# Recognizing a DUF3997 protein with a helical minibinder

The surface covered on the target, a DUF3997 domain-containing protein from Alphaproteobacteria, consists mostly of loops around a few strand residues. It mixes glycine-rich stretches with acidic and hydrophobic side chains. Facing it is a helical minibinder of 87 residues.

Target sequence: MFRLIVSLGAVALASCGSGFVHEEKLSGPYRLVAVDVMQDMLLCRSLEGGDCAGDGLGGDTVFAAGANDRFITLAIHPRTWPQPSGSSRTDFYYLIRSPDEAADGGRGATLKGPFDERTFANEKRRLRLPEFTRVFEELK

Starting binder: SAARRRFLEEKAVMLIAGAEAVREGRLTEEQYEELKAFFVKSPEELEAVEEEMERLASGEGAERREELREELRARYPRNPGILAILN

Predicted complex (target, then binder):
Amino acid sequence: MFRLIVSLGAVALASCGSGFVHEEKLSGPYRLVAVDVMQDMLLCRSLEGGDCAGDGLGGDTVFAAGANDRFITLAIHPRTWPQPSGSSRTDFYYLIRSPDEAADGGRGATLKGPFDERTFANEKRRLRLPEFTRVFEELK
Amino acid sequence: SAARRRFLEEKAVMLIAGAEAVREGRLTEEQYEELKAFFVKSPEELEAVEEEMERLASGEGAERREELREELRARYPRNPGILAILN
């Protein structure tokens, strides 16, 4: 008996068979997924057969993301072992998307970061990076 | 799903590497328990990861284990503690 799962149905898509507590499409081949707890939220690039690649961002908690045709932006709470969990530090990244995702599945993408908030704001203005349109308030 | 299986396999390889580090004296048992708590967040997940550890520790799993070890290094490029375990 447990009573806490009710809200997950409203936030997490119906992916009960997959074992994810959260799964949603962000843009093109990119999804935001959390396997067993929301704190495992990560950017996932879809591969054949429903698999996905994490592209260098494993173990961090993605709490905000945005996308346009050229870029994906991420705000992340880094998790550094053996540091205690619960750090409120934020690292920012952007991903330069592959020019032809249909041809290479996104393998040609380039990750930039980590940036602190000030440096990321400068990059955002310089490159016209997308706003964070998806924010997980409970993970901030 | 295939994505969930892959993430469980990555965690399993990480814990295999941690167990190697304990045997070699590079980690304590306490540090290994902390590593497990860092990667595995529930008893249900731990059971699933342990099943993958058994499969991946076998001789038949060696190629997949090495592939995943390389992917883990790529996933944690800025985490010297994790990278030290994987070496």

Every structure and effect described here comes from a computer model's assessment of the interface, and none is measured. Each candidate alters the working design, the best binder up to that point.

## 1. R4F/F7I

In the binder's first helix, Arg4 lies against target Ser18 and Gly19 and forms a salt bridge with Asp36, while Phe7 rests on target Val35, Leu42 and Cys52. Replacing both is predicted to diminish binding. The model cannot place this candidate reliably, so the lost charge and the smaller side chain at position 7 are both possible causes.

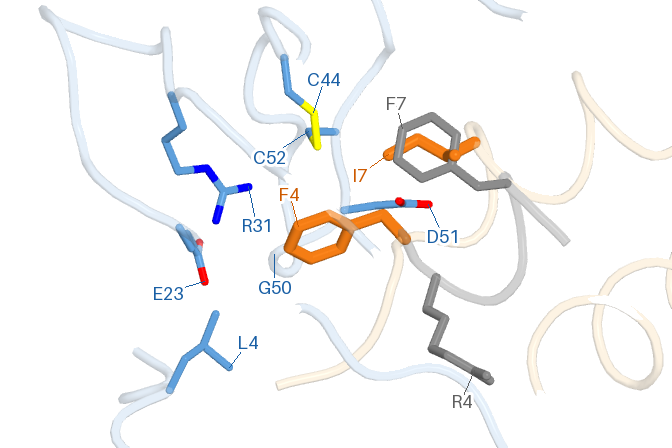
R4F/F7I, with old side chains gray, new ones orange and target residues, including Cys44, Asp51 and Cys52, blue. Each close-up shows one of several predicted models, with close polar atoms joined by dashes; a bond that most other predictions lack is treated as absent in the text.

## 2. E34Y

Glu34, in the binder's second helix, only grazes target Trp81. With tyrosine there, the candidate underperforms in silico. No dependable arrangement emerges, and the faint original contact does not explain why.

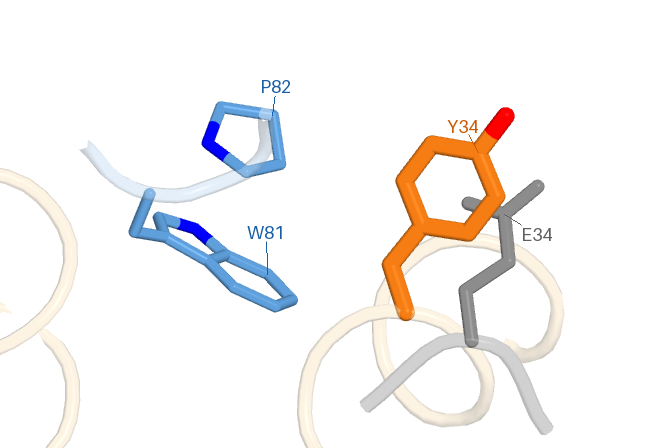
E34Y beside target Trp81 and Pro82.

## 3. S42N

Binder Ser42 sits in a loop and has no consistent partner on the target. Asparagine is predicted to be advantageous, and it enters the working design. It forms hydrogen bonds with target Asp36, including one through the backbone, probably because the longer amide reaches a residue that serine cannot hold.

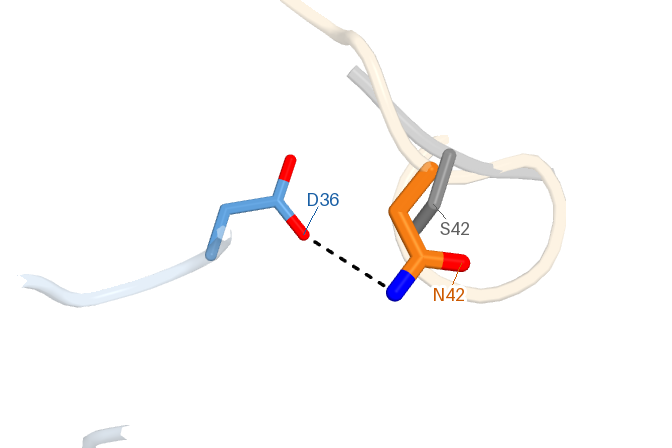
S42N beside target Asp36.

## 4. Q31F/Y76L

Gln31, in the binder's second helix, brushes target Trp81, and binder loop residue Tyr76 leans on target Gly58. With phenylalanine and leucine in their places, the candidate is less likely to bind, by the model. Its placement is uncertain. A flat ring may cover glycine better than leucine does, but either change could be responsible.

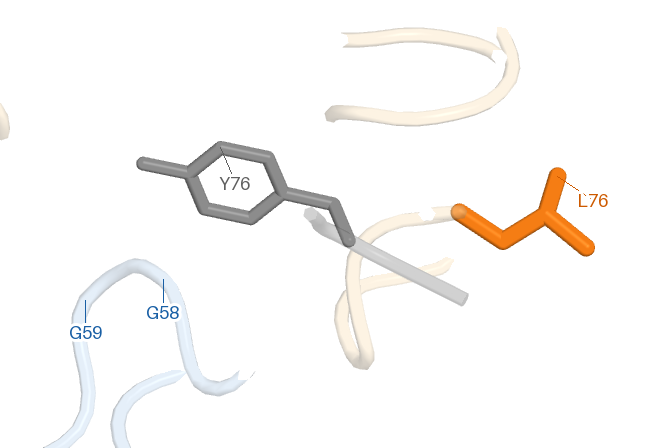
Y76L, overlaid on the earlier design's pose, near target Gly58 and Gly59.

## 5. S1R/R78G

Binder Ser1 makes no lasting contact. Binder loop residue Arg78, although near target Arg89, forms salt bridges with target Asp60 and Asp91, hydrogen bonds to Tyr93 and touches Pro114. The doubly changed candidate is predicted to bind worse. It has no well-defined position on the target, plausibly because glycine removes that polar network, though S1R may contribute.

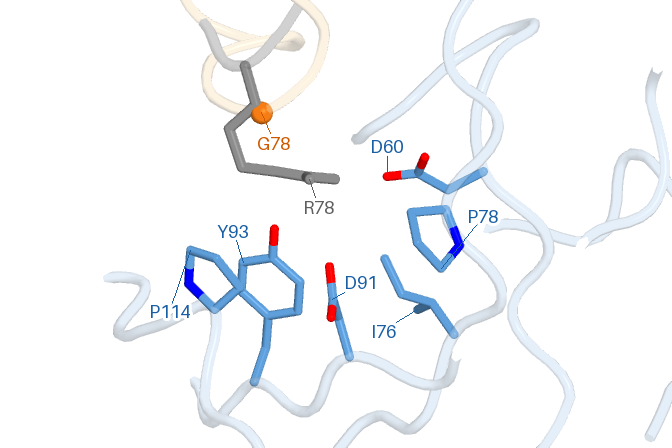
R78G among target Asp60, Asp91, Tyr93 and Pro114.

## 6. K41R/N79D

Both changes fall in binder loops. Lys41 makes a backbone hydrogen bond to target Asp36 and lies near target Arg79, while Asn79 touches target Thr80. Together the changes are predicted to boost binding greatly, and both are kept.

Binder Arg41 lies along target Val37, Gln39 and Arg79, bonds to the Gln39 backbone and pairs with Asp40. Binder Asp79 adds a hydrogen bond to the backbone of target Trp81. Elsewhere, binder Lys11, Glu34 and Pro77 engage target Asp36, Pro82 and Gly56, respectively. These gains seem to outweigh the like charge of target Arg79, but neither change can be credited alone.

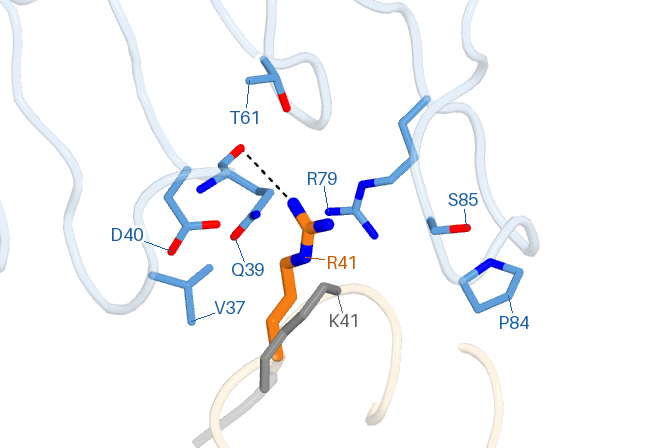
K41R among target Val37, Gln39, Asp40 and Arg79.

## 7. F7L

Binder Phe7 now occupies a hydrophobic patch formed by target Phe20, Val35, Leu42 and Cys52. Leucine is predicted to be severely damaging. It retains Phe20 and Val35 but loses the other two, which suggests that hydrophobicity is not enough without the ring's reach.

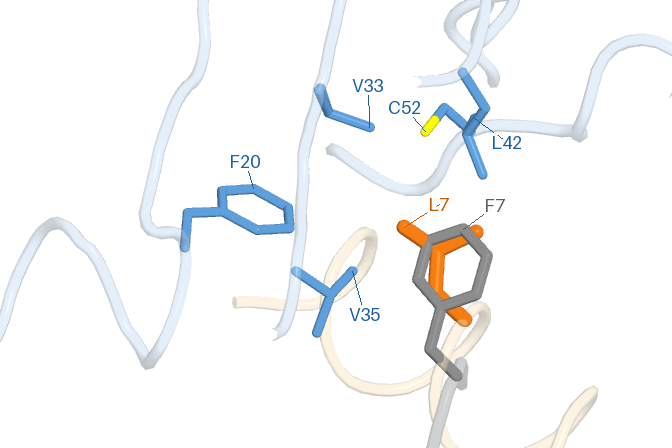
F7L against target Phe20, Val33, Val35, Leu42 and Cys52.

## 8. D79K

Binder Asp79 touches target Thr80 and bonds to the Trp81 backbone. With its charge reversed, the candidate underperforms badly in silico. Lysine finds target Asp60 and the backbone of target Arg79, but the Trp81 bond disappears, and binder Arg75 lets go of target Gly58. The new salt bridge apparently does not repay the disturbed backbone pairing.

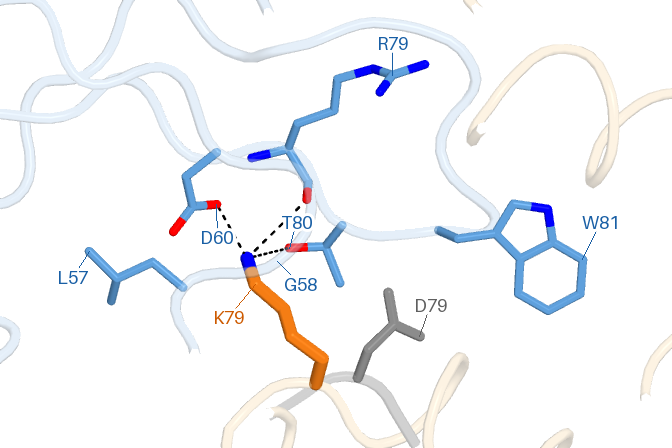
D79K near target Gly58, Asp60, Arg79, Thr80 and Trp81.

## 9. A74E

Ala74, in the binder's fourth helix, scarcely reaches target Gly56. Glutamate is predicted to be tolerated, with no clear gain or loss, so the working design keeps alanine. The contact stays marginal, and the longer side chain probably faces solvent.

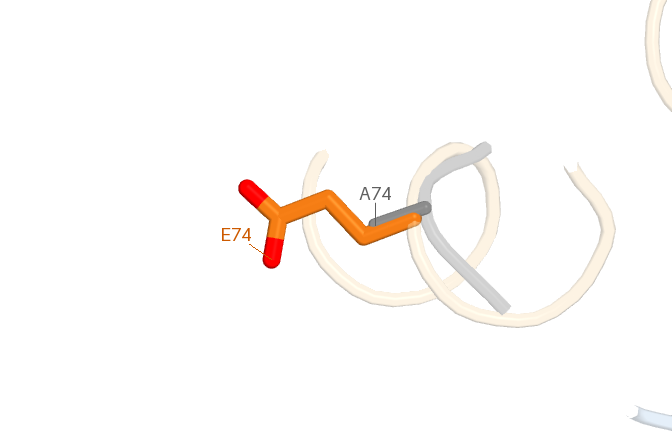
A74E, with no target residue close enough to draw.

## 10. R4E/F7G

Binder Arg4 touches target Gly19 and pairs with Asp36, while binder Phe7 covers the hydrophobic patch. Glutamate and glycine make the candidate far less likely to bind, by the model. No trustworthy complex results. Stripping away the ring and placing an acid near target Asp36 could each be costly.

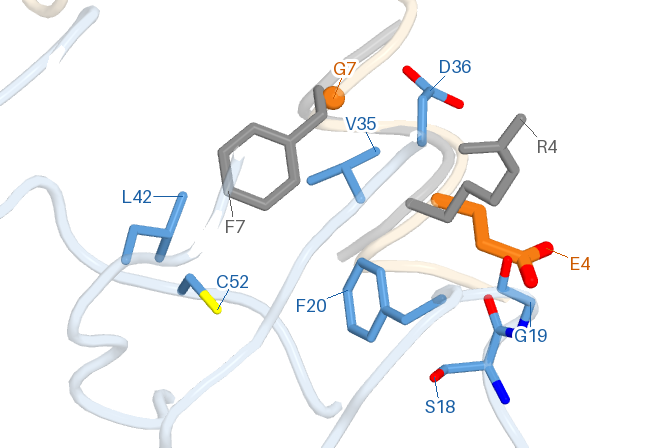
R4E/F7G, overlaid on the earlier design's pose, near target Gly19, Phe20, Val35, Asp36 and Leu42.

## 11. L35F/R41K

Leu35, in the binder's second helix, rests on target Trp81, and binder Arg41 engages target Val37, Gln39, Asp40 and Arg79. The pair of changes is predicted to diminish binding sharply. Phe35 still meets Trp81. Lys41 keeps Val37 and the Asp40 salt bridge but gives up Gln39 and the packing against Arg79. Arginine's broad guanidinium group may thus supply more than charge, although the extra bulk at position 35 could also matter.

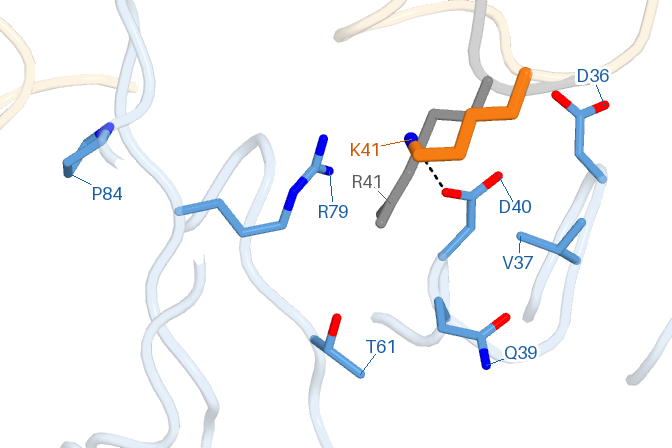
R41K among target Val37, Gln39, Asp40 and Arg79.

## 12. F7M

Flexible methionine replaces binder Phe7, whose ring spans target Phe20, Val35, Leu42 and Cys52. This candidate is predicted to bind much worse. Methionine reaches target Phe20, Val33 and Val35 but, like leucine, misses Leu42 and Cys52. The patch appears to need a broad, flat side chain.

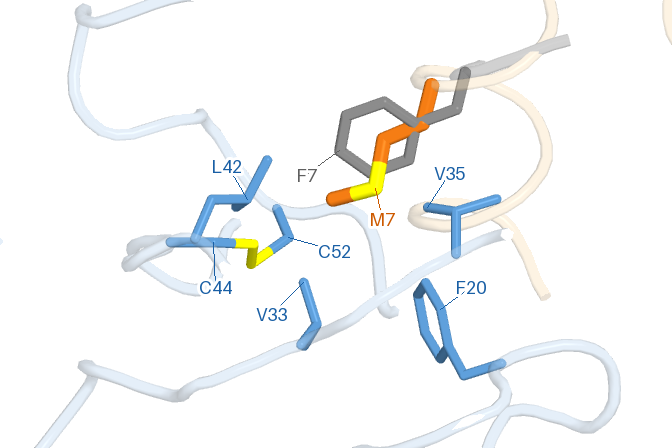
F7M against target Phe20, Val33, Val35, Leu42 and Cys52.

## 13. Q31W

Binder Gln31 makes only glancing contact with target Trp81. Tryptophan here is predicted to be highly damaging. It settles against target Trp81 and Pro82, while binder Glu34 loses Pro82. Crowding of this loop is possible, and would fit the earlier candidate containing Q31F, but the contacts do not account for so large an effect.

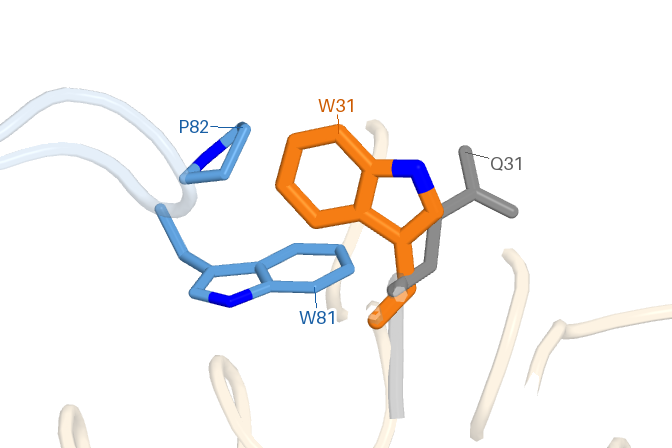
Q31W beside target Trp81 and Pro82.

## 14. E71I/A74E

In the binder's fourth helix, Glu71 bonds to the backbone of target Gly54, and Ala74 skims target Gly56. With isoleucine and glutamate, the candidate outperforms the working design in silico and replaces it.

Ile71 rests on target Asp51, while Glu74 touches target Gly54 and pairs backbone to backbone with Gly56. Binder Arg64 takes over the Asp51 salt bridge from binder Arg6, which now bonds to the target's Gly50 backbone. Since A74E alone is neutral, the gain seems to require E71I, by itself or in combination. Removing an acid near Asp51 may let the helix sit closer.

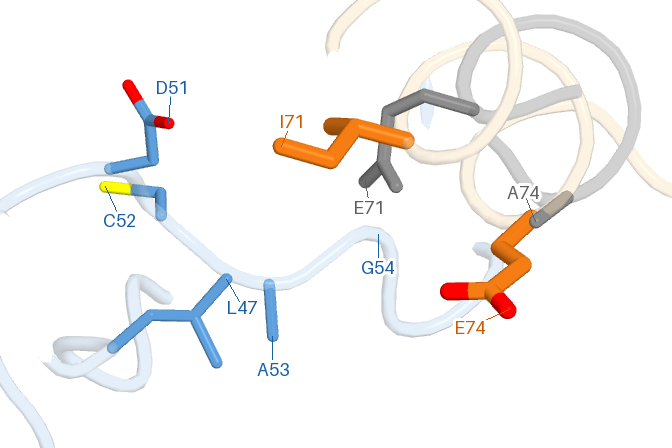
E71I/A74E near target Leu47, Asp51, Cys52, Ala53 and Gly54.

## 15. R4E/F38L

Binder Arg4 now touches target Gly19 and Phe20. Phe38, in the binder's second helix, contacts target Gly59, Arg79, Thr80 and Trp81, with a backbone hydrogen bond to Arg79. Changing both is predicted to diminish binding. Glu4 keeps the old partners and adds target Ser18 and a bond to the Gly19 backbone, whereas Leu38 retains only Trp81. The missing ring is a plausible cause, but its effect is not separated from the charge reversal.

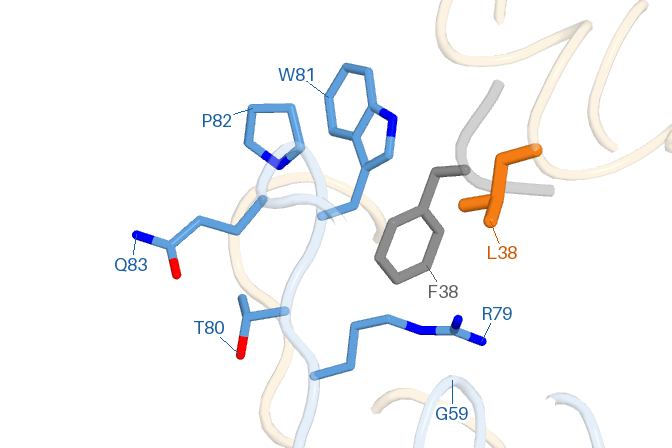
F38L near target Gly59, Arg79, Thr80 and Trp81.

## 16. F7L/I82L

Binder Phe7 touches target Phe20, Val33, Val35, Leu42 and Cys52, and Ile82, in the binder's fifth helix, meets target Trp81. With leucine at both positions, the candidate is much less likely to bind, by the model. Leu82 preserves its contact, but Leu7 holds only Val35. Given its earlier effect alone, F7L probably explains much of the loss.

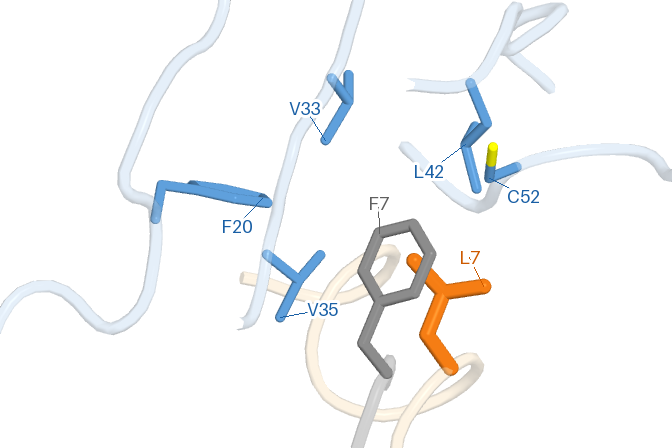
F7L with target Phe20, Val33, Val35, Leu42 and Cys52.

## The resulting design

The best design overall is candidate 14, which carries K41R/S42N/E71I/A74E/N79D and is predicted to bind far better than the starting binder.

Final sequence: SAARRRFLEEKAVMLIAGAEAVREGRLTEEQYEELKAFFVRNPEELEAVEEEMERLASGEGAERREELREILRERYPRDPGILAILN

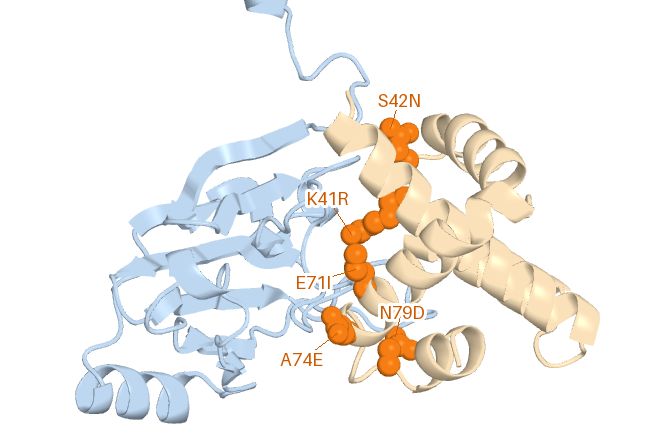
The whole final complex, with the target pale blue, the binder pale orange and side chains that differ from the start as orange spheres.

## What this target asks of a binder

The predictions most clearly favor phenylalanine at binder position 7, spanning the target's patch from Phe20 and Val35 to Leu42 and Cys52. A second hydrophobic site forms around target Trp81, met by binder Leu35, Phe38, Ile82 and Ile85. A ring at position 38 appears preferable, though the evidence comes from a paired change.

Around these sites, the model favors polar groups that reach the target's acids and exposed backbone. These are binder Asn42 beside target Asp36, binder Arg41 at target Gln39 and Asp40, and binder Asp79 at the target's Trp81 backbone. Along the target's glycine-rich loop, it prefers binder Ile71 with Glu74 and intact backbone pairing by binder Arg75. Binder Tyr76 and Arg78 seem worth retaining, again on evidence from paired changes.

In the binder, the predictions argue against non-aromatic replacements at position 7, large rings at 31 or 34, and lysine at 79. An added contact or salt bridge is no assurance of better predicted binding when it displaces existing ones.